# Side-chain replacements in a minibinder against an amidase

A tryptophan on a loop stands out among the histidines, small residues and scattered charges of the site studied here. The target is an N-acetylmuramoyl-L-alanine amidase from Lactobacillaceae, and the binder is a three-helix protein of 66 residues. All structures and binding outcomes below are computed predictions, and none comes from an experiment.

Target sequence: MANPTFSKLITSLNPKKMNASSRNGIKIDRIVIHHNAMTDADKAMNIWIAGGPANTSAHYEVTPTEIIGCVGEQYAAWHAGGIGQADPPKMANPNQRSIGIENVNSTGAPEWLVDPRTVQNCARLVADICTRYQIPLDRQHILAHREVTNTACPGGLDVDEVVRLARIGFKNKKADNHE

Starting binder: QTREEEFEEDLEEFRSSVIQYGKKIGIDFSGLSEEELYSAIEKLYDKFPNNPDVVKLFSFALRLFQ

Computed backbone of the complex, before any changes:
């Protein structure tokens, strides 16, 4: 693999090789927001190791204190449906066109809550990705997993709140650049 | 067919699959909520990560909940 591309916001890289494939020349124009459905981020990332049981992976794992690079942005992670899914996705080329962000839960079922610090880190990452790929920062482009496939993901994580917080961070970044 | 109806059908298929596997191994999984079924399969995967039936059920669970 060539050097993987990640946001400069990452706090670390997961060194394990994860499930990934070519984007087939498809432009990155979406972000899909997930929760782990687990309260243990390392356990969640271990599922994504290449050859793992579920044929899944993501680009980022986000915790209250970390933004962890997993699959490089130049590659498709296996997070939003398509090949290997029972139900077809509700948008074309879901893995090839998107960046998948996974957020560790602070509680289990049935609430599947996500710590506010994790939500803030997710929002910072979303704003950075939208800037770098020129993705409109709105709910047509920043999607909950359940909007793409038939899933309960991302549980108790409020994607409208992620976008709201990301817009605040985006405005602050633009103001800094004018100064 | 609506997306909610499709999801509910998938949940019923998952429930039936877990209950059927439970009968095979002598465990009654009937009467559990969808979230309790997920937790049960996650625990089975923790103990038997190389069992093909368990792996298939856990993969199904992840598709529905992750």
């Amino acid at each position: 693999m060539a050097n993987p591309t990640f946001s400069k916001l990452i706090t670390s890289l997961n060194p394990k090789k994860m499930n990934a494939s070519s984007r087939n020349g498809i432009k990155i124009d979406r972000i899909v927001i997930h929760h782990n459905a687990m309260t243990d981020a390392d356990k969640a990332m271990n599922i994504w190791i290449a050859g793992g049981p579920a044929n899944t992976s993501a680009h980022y794992e986000v915790t209250p204190t970390e933004i962890i690079g997993c699959v490089g942005e130049q590659y498709a992670a296996w997070h939003a449906g398509g090949i290997g899914q029972a139900d077809p996705p509700k948008m074309a080329n879901p893995n090839q066109r998107s960046i998948g962000i996974e957020n560790v839960n602070s509680t289990g079922a049935p609430e599947w809550l996500v710590d506010p610090r994790t939500v803030q880190n997710c929002a910072r990452l979303v704003a950075d990705i939208c800037t770098r790929y020129q993705i409109p920062l709105d709910r047509q482009h920043i999607l909950a997993h359940r909007e793409v496939t038939n899933t309960a993901c991302p549980g108790g994580l409020d994607v409208d709140e992620v976008v709201r917080l990301a817009r605040i961070g985006f405005k602050n970044k633009k103001a800094d650049n004018h100064e | 067919q609506t997306r909610e109806e499709e999801f509910e059908e998938d949940l019923e298929e998952f429930r039936s699959s877990v209950i059927q596997y439970g009968k095979k191994i002598g465990i009654d999984f009937s009467g559990l909520s969808e979230e309790e079924l997920y937790s049960a399969i996650e625990k089975l995967y923790d103990k038997f990560p190389n069992n093909p039936d368990v792996v298939k059920l856990f993969s199904f669970a992840l598709r529905l909940f992750q």

Each mutant is made from and compared with the reference, the best design so far, which is initially the starting binder. Binder residues are given by position (position 65), and target residues by letter and number (W112).

## 1. Positions 63 and 65

Following R to S at position 63 and F to A at position 65, the binder is predicted to bind far more weakly. In the reference, the arginine only grazes N150 and T151, while the phenylalanine rests on A152 and hydrogen-bonds through its backbone to H35. The mutant cannot be placed reliably on the target. Losing the ring is the likelier cause, given the arginine's marginal contact.

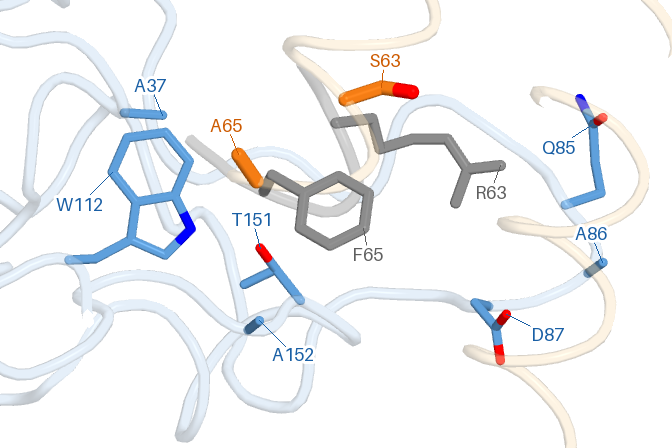
F to A at position 65 and R to S at position 63 near W112, T151 and A152, with old side chains gray, new ones orange and target residues blue. Only one of the repeated predictions is pictured each time, with dashes for its possible hydrogen bonds; the text counts only contacts that most of the models share.

## 2. Positions 29 and 64

F to I at position 29 with L to H at position 64 seems to hurt predicted binding. Position 29, in a loop, has no stable target contact either way. The leucine's backbone hydrogen-bonds to T151 and A152, whereas histidine only brushes them and I83. The binder shifts, and its first helix loses contacts with K90 and N150, suggesting that these backbone bonds help set its orientation.

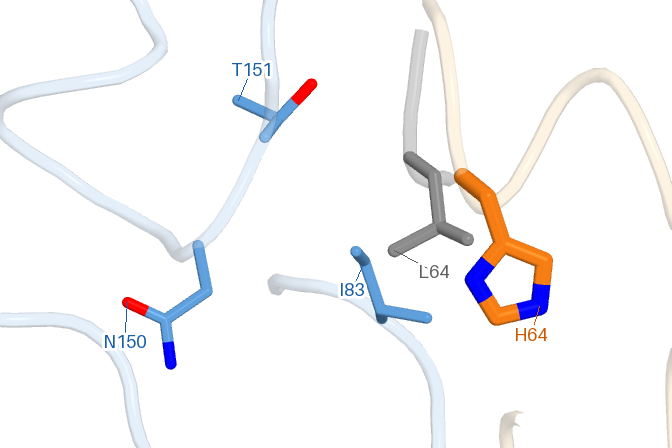
L to H at position 64, beside I83, N150 and T151.

## 3. Positions 3 and 62

R to Q at position 3 with L to Q at position 62 produces much weaker predicted binding. At position 3, glutamine hydrogen-bonds to K90 and removes a positive charge from beside it, but gives up the bonds to T149 and N150. At position 62, close contact with I47 fades, plausibly because a polar amide suits this hydrophobic patch poorly. Position 65 also leaves A152, and new contacts elsewhere with M38 and E102 do not appear to compensate.

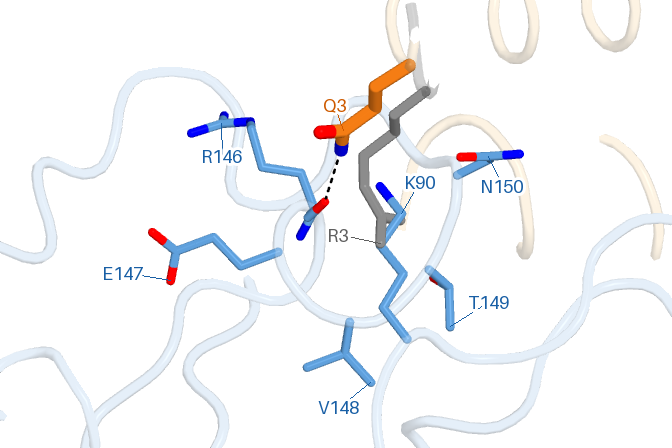
R to Q at position 3, beside K90, T149 and N150.

## 4. Positions 45 and 66

With Y to I at position 45 and Q to K at position 66, predicted binding resembles that of the reference, which is retained. The terminal lysine trades a hydrogen bond to the N36 backbone for a salt bridge with E102. Isoleucine loses the tyrosine's contact with P53, and positions 6 and 65 lose contacts with N150 and A152, respectively. Gains and losses may cancel.

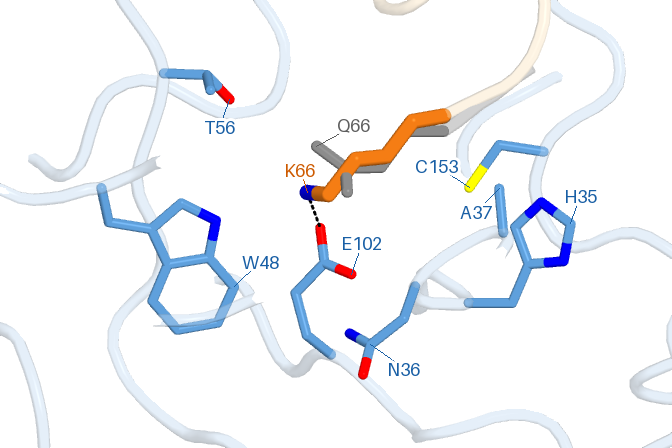
Q to K at position 66, beside N36 and E102.

## 5. Positions 3 and 64

After R to I at position 3 and L to E at position 64, the binder is expected to bind far more weakly. Isoleucine still lies against K90, but its side chain cannot hydrogen-bond to T149 or N150. Glutamate, like histidine before it, loses the backbone bonds to T151 and A152. Leucine's side chain may therefore help hold its backbone in place.

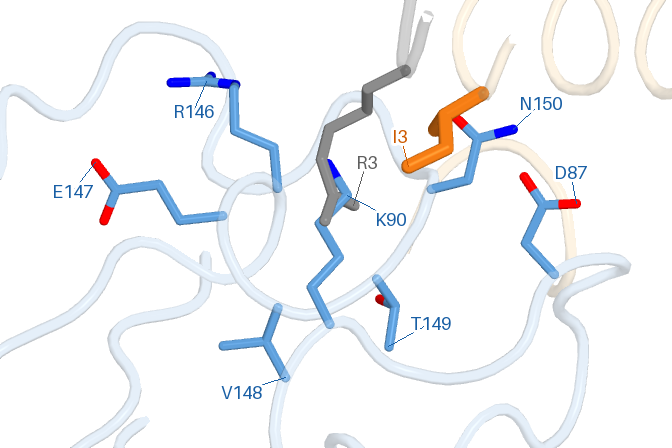
R to I at position 3, beside K90, T149 and N150.

## 6. Positions 3 and 10

R to Y at position 3 with D to N at position 10 appears to impair modelled binding. Tyrosine lies against K90, R146 and N150 and hydrogen-bonds to the backbones of R146, T149 and T151. Asparagine removes a negative charge near D87 and makes only faint contact. Both changes look favorable, so the contacts do not explain the decline.

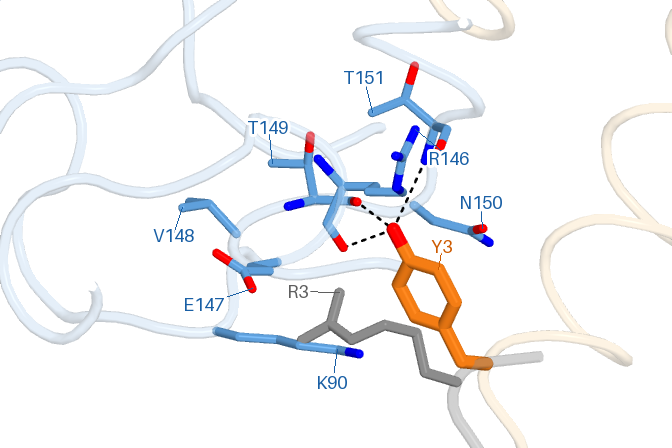
R to Y at position 3, among K90, R146, T149, N150 and T151.

## 7. Positions 35 and 62

E to L at position 35 with L to M at position 62 leaves predicted binding essentially unaltered, and neither is kept. The new leucine retains contact with A109 and P110 and adds W112. Methionine sits against M38 instead of I47, while position 3 loses its bond to N150. Exchanging one hydrophobic partner for another seems tolerable at position 62.

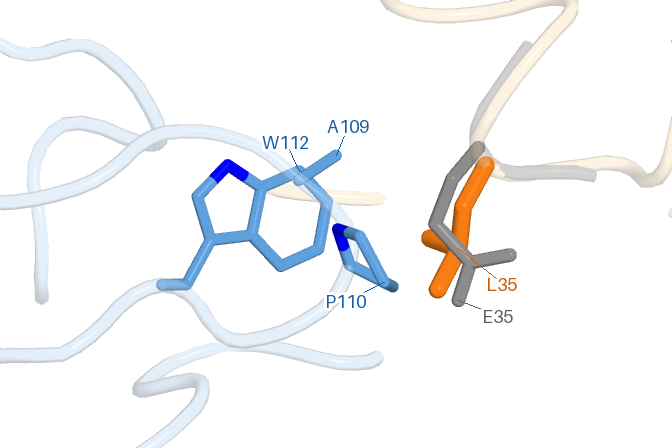
E to L at position 35, beside A109, P110 and W112.

## 8. Positions 63 and 65

With R to N at position 63 and F to L at position 65, computed binding trails far behind that of the reference. No dependable bound arrangement emerges, so new contacts cannot be assigned. Leucine is still hydrophobic, which hints that the spot beside A152 needs the size or flatness of phenylalanine.

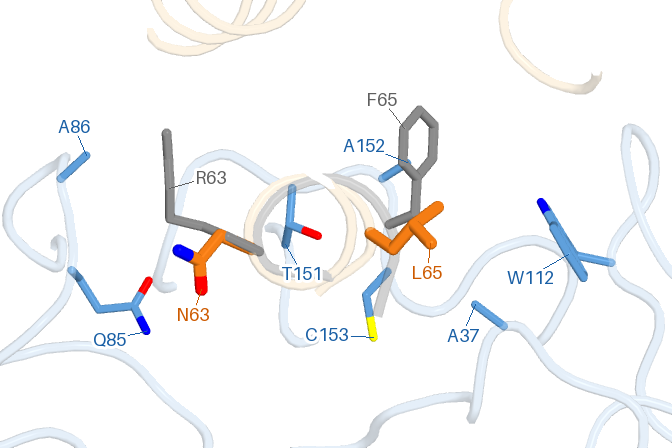
F to L at position 65 and R to N at position 63, overlaid on the reference pose near W112, T151 and A152.

## 9. Positions 3 and 35

Following R to W at position 3 and E to M at position 35, the binder is predicted to bind about as strongly as before, and the reference stands. Tryptophan lacks the arginine's hydrogen bonds but spreads across K90, R146, T149 and N150. Methionine adds contact with W112, as leucine did. Broader packing may offset the lost bonds.

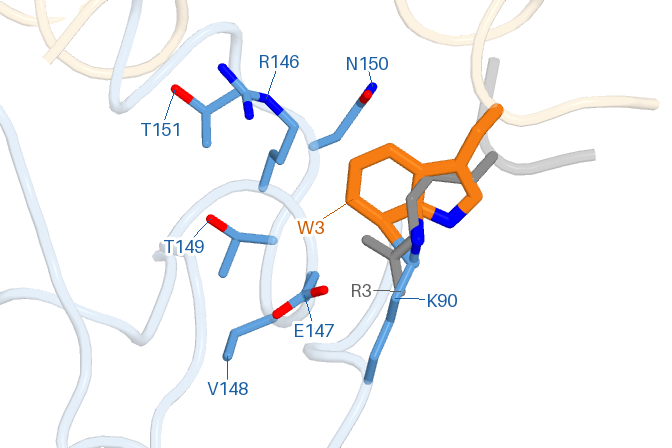
R to W at position 3, beside K90, R146, T149 and N150.

## 10. Positions 46 and 65

D to W at position 46 with F to L at position 65 seems to hurt predicted binding severely. The first replacement removes the acid that pairs with K43, the second removes the ring on A152, and the mutant's placement is uncertain. The leucine shared with mutant 8 points to position 65, although the lost salt bridge may contribute.

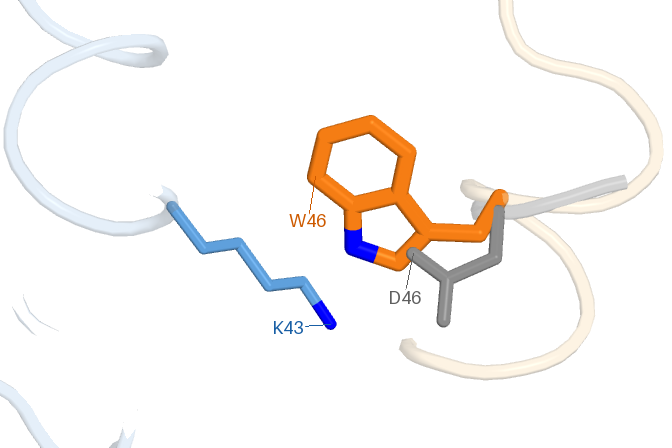
D to W at position 46, overlaid on the reference pose beside K43.

## 11. Positions 39 and 59

S to A at position 39 with S to L at position 59 produces tighter predicted binding, and this mutant becomes the reference. Position 39 makes no consistent target contact before or after. At position 59, a hydrogen bond to the P53 backbone gives way to packing against P53 and A54. Covering these small nonpolar residues probably outweighs the lost bond, though alanine may also help by stabilizing the second helix.

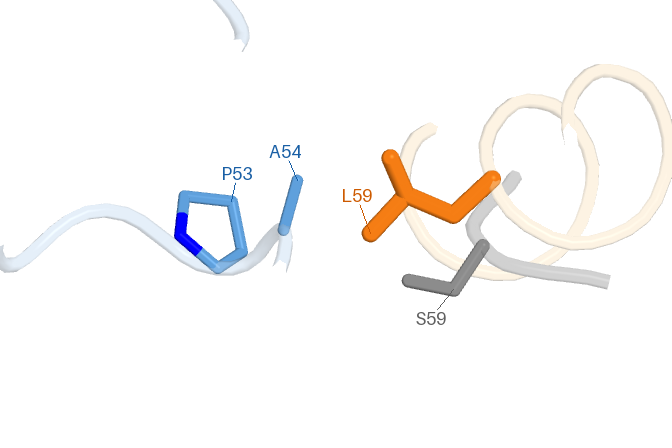
S to L at position 59, beside P53 and A54.

## 12. Positions 3 and 38

With R to F at position 3 and Y to F at position 38, predicted binding falls short of that of the new reference. At position 3, phenylalanine touches K90 and N150 but loses the arginine's hydrogen bonds, here to N150 and the P88 backbone. At position 38, the ring stays against A37 and W112 without the hydroxyl that bonded to the A37 backbone. Position 10 also approaches the like-charged D87. Any of these could account for the decline.

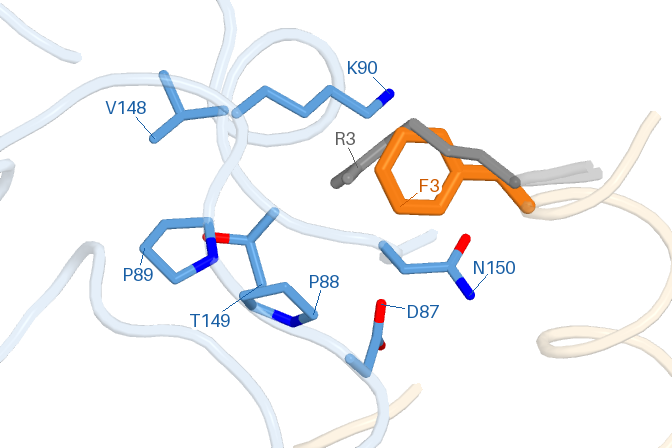
R to F at position 3, beside P88, K90 and N150.

## 13. Positions 3 and 66

After R to F at position 3 and Q to A at position 66, the binder is predicted to bind far more strongly, and both replacements join the reference. Phenylalanine lies against K90, T149 and N150 with no charge to repel the lysine. Alanine gives up the contacts with N36 but keeps the backbone bond to H145.

Mutant 12 carries the same phenylalanine, so that replacement does not by itself ensure a gain. A small final residue may let the chain end settle more easily, but the contacts do not establish this.

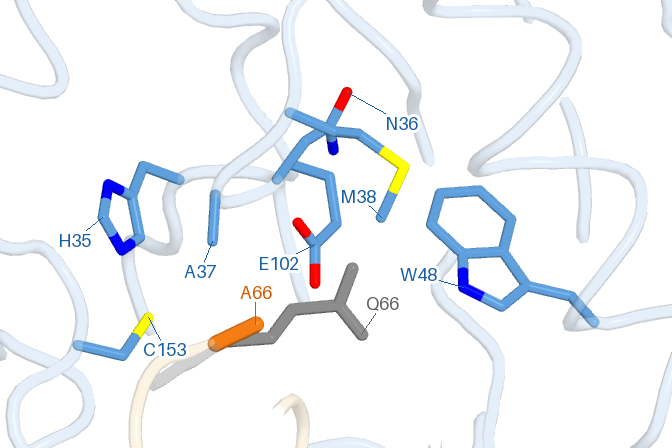
Q to A at position 66, beside H35, N36 and E102.

## 14. Positions 42 and 65

E to S at position 42 with F to H at position 65 appears to weaken computed binding greatly. In the reference, the glutamate forms a salt bridge with K43, and the phenylalanine now contacts W112 as well as A152. The mutant has no trustworthy placement. Histidine's smaller, more polar ring is probably a poor substitute, though the missing acid may also matter.

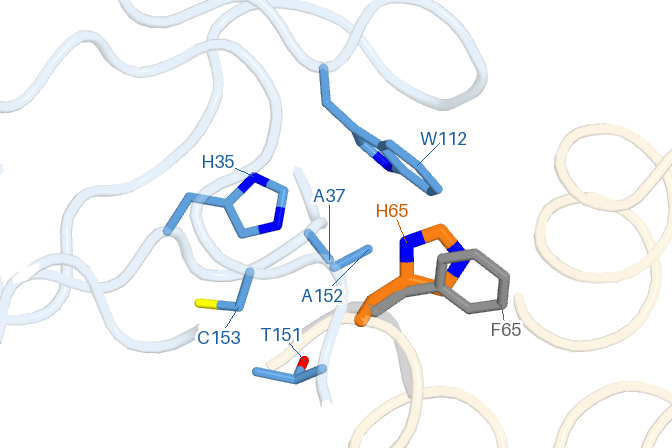
F to H at position 65, overlaid on the reference pose near H35, W112 and A152.

## 15. Positions 38 and 63

Y to F at position 38 with R to S at position 63 yields about the same predicted binding, so the reference is unchanged. Position 38 again keeps its packing and loses its hydrogen bond. Serine only skims N150 and T151, without the backbone bond that the arginine makes to T151 in this reference. Both bonds seem dispensable here, which supports the inference that position 65 drives the decline in mutant 1.

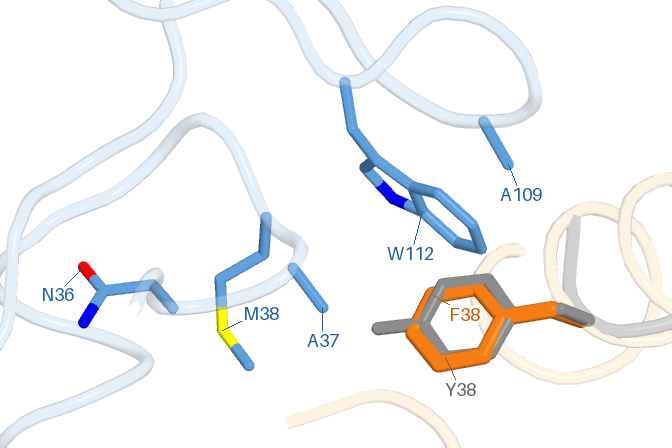
Y to F at position 38, beside A37 and W112.

## The final design and what the target favors

Mutant 13 is the best design overall, with a confidently modelled interface and far stronger predicted binding than the starting binder. It carries R to F at position 3, S to A at position 39, S to L at position 59 and Q to A at position 66.

Final binder: QTFEEEFEEDLEEFRSSVIQYGKKIGIDFSGLSEEELYAAIEKLYDKFPNNPDVVKLFLFALRLFA

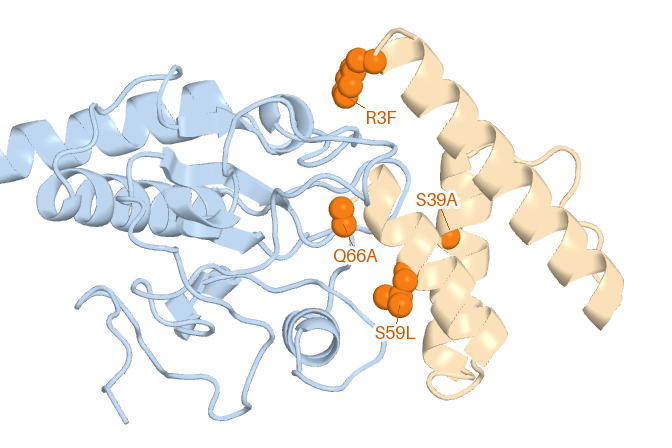
The whole final complex, with the target pale blue, the binder pale orange and side chains that differ from the start as orange spheres.

The predictions favor a binder anchored by the end of its third helix, where the backbone of positions 63 to 66 hydrogen-bonds to T151, A152, H35 and H145. They favor leucine at position 64, phenylalanine against W112 and A152 at position 65, and probably a small residue at position 66. Nonpolar side chains suit position 59, over P53 and A54, and position 62, over M38 and I47.

Around this core, the best design places an aromatic ring at position 38 against A37 and W112, and acids at positions 42 and 46 beside K43. Position 35 accepts glutamate, leucine or methionine. Position 3 can take an aromatic ring, with results that vary with the accompanying replacement.

Because the replacements come in pairs, these preferences remain inferences. The predictions argue against polar side chains at positions 62 and 64, and most consistently against replacing the phenylalanine at position 65, since every mutant lacking it fares far worse.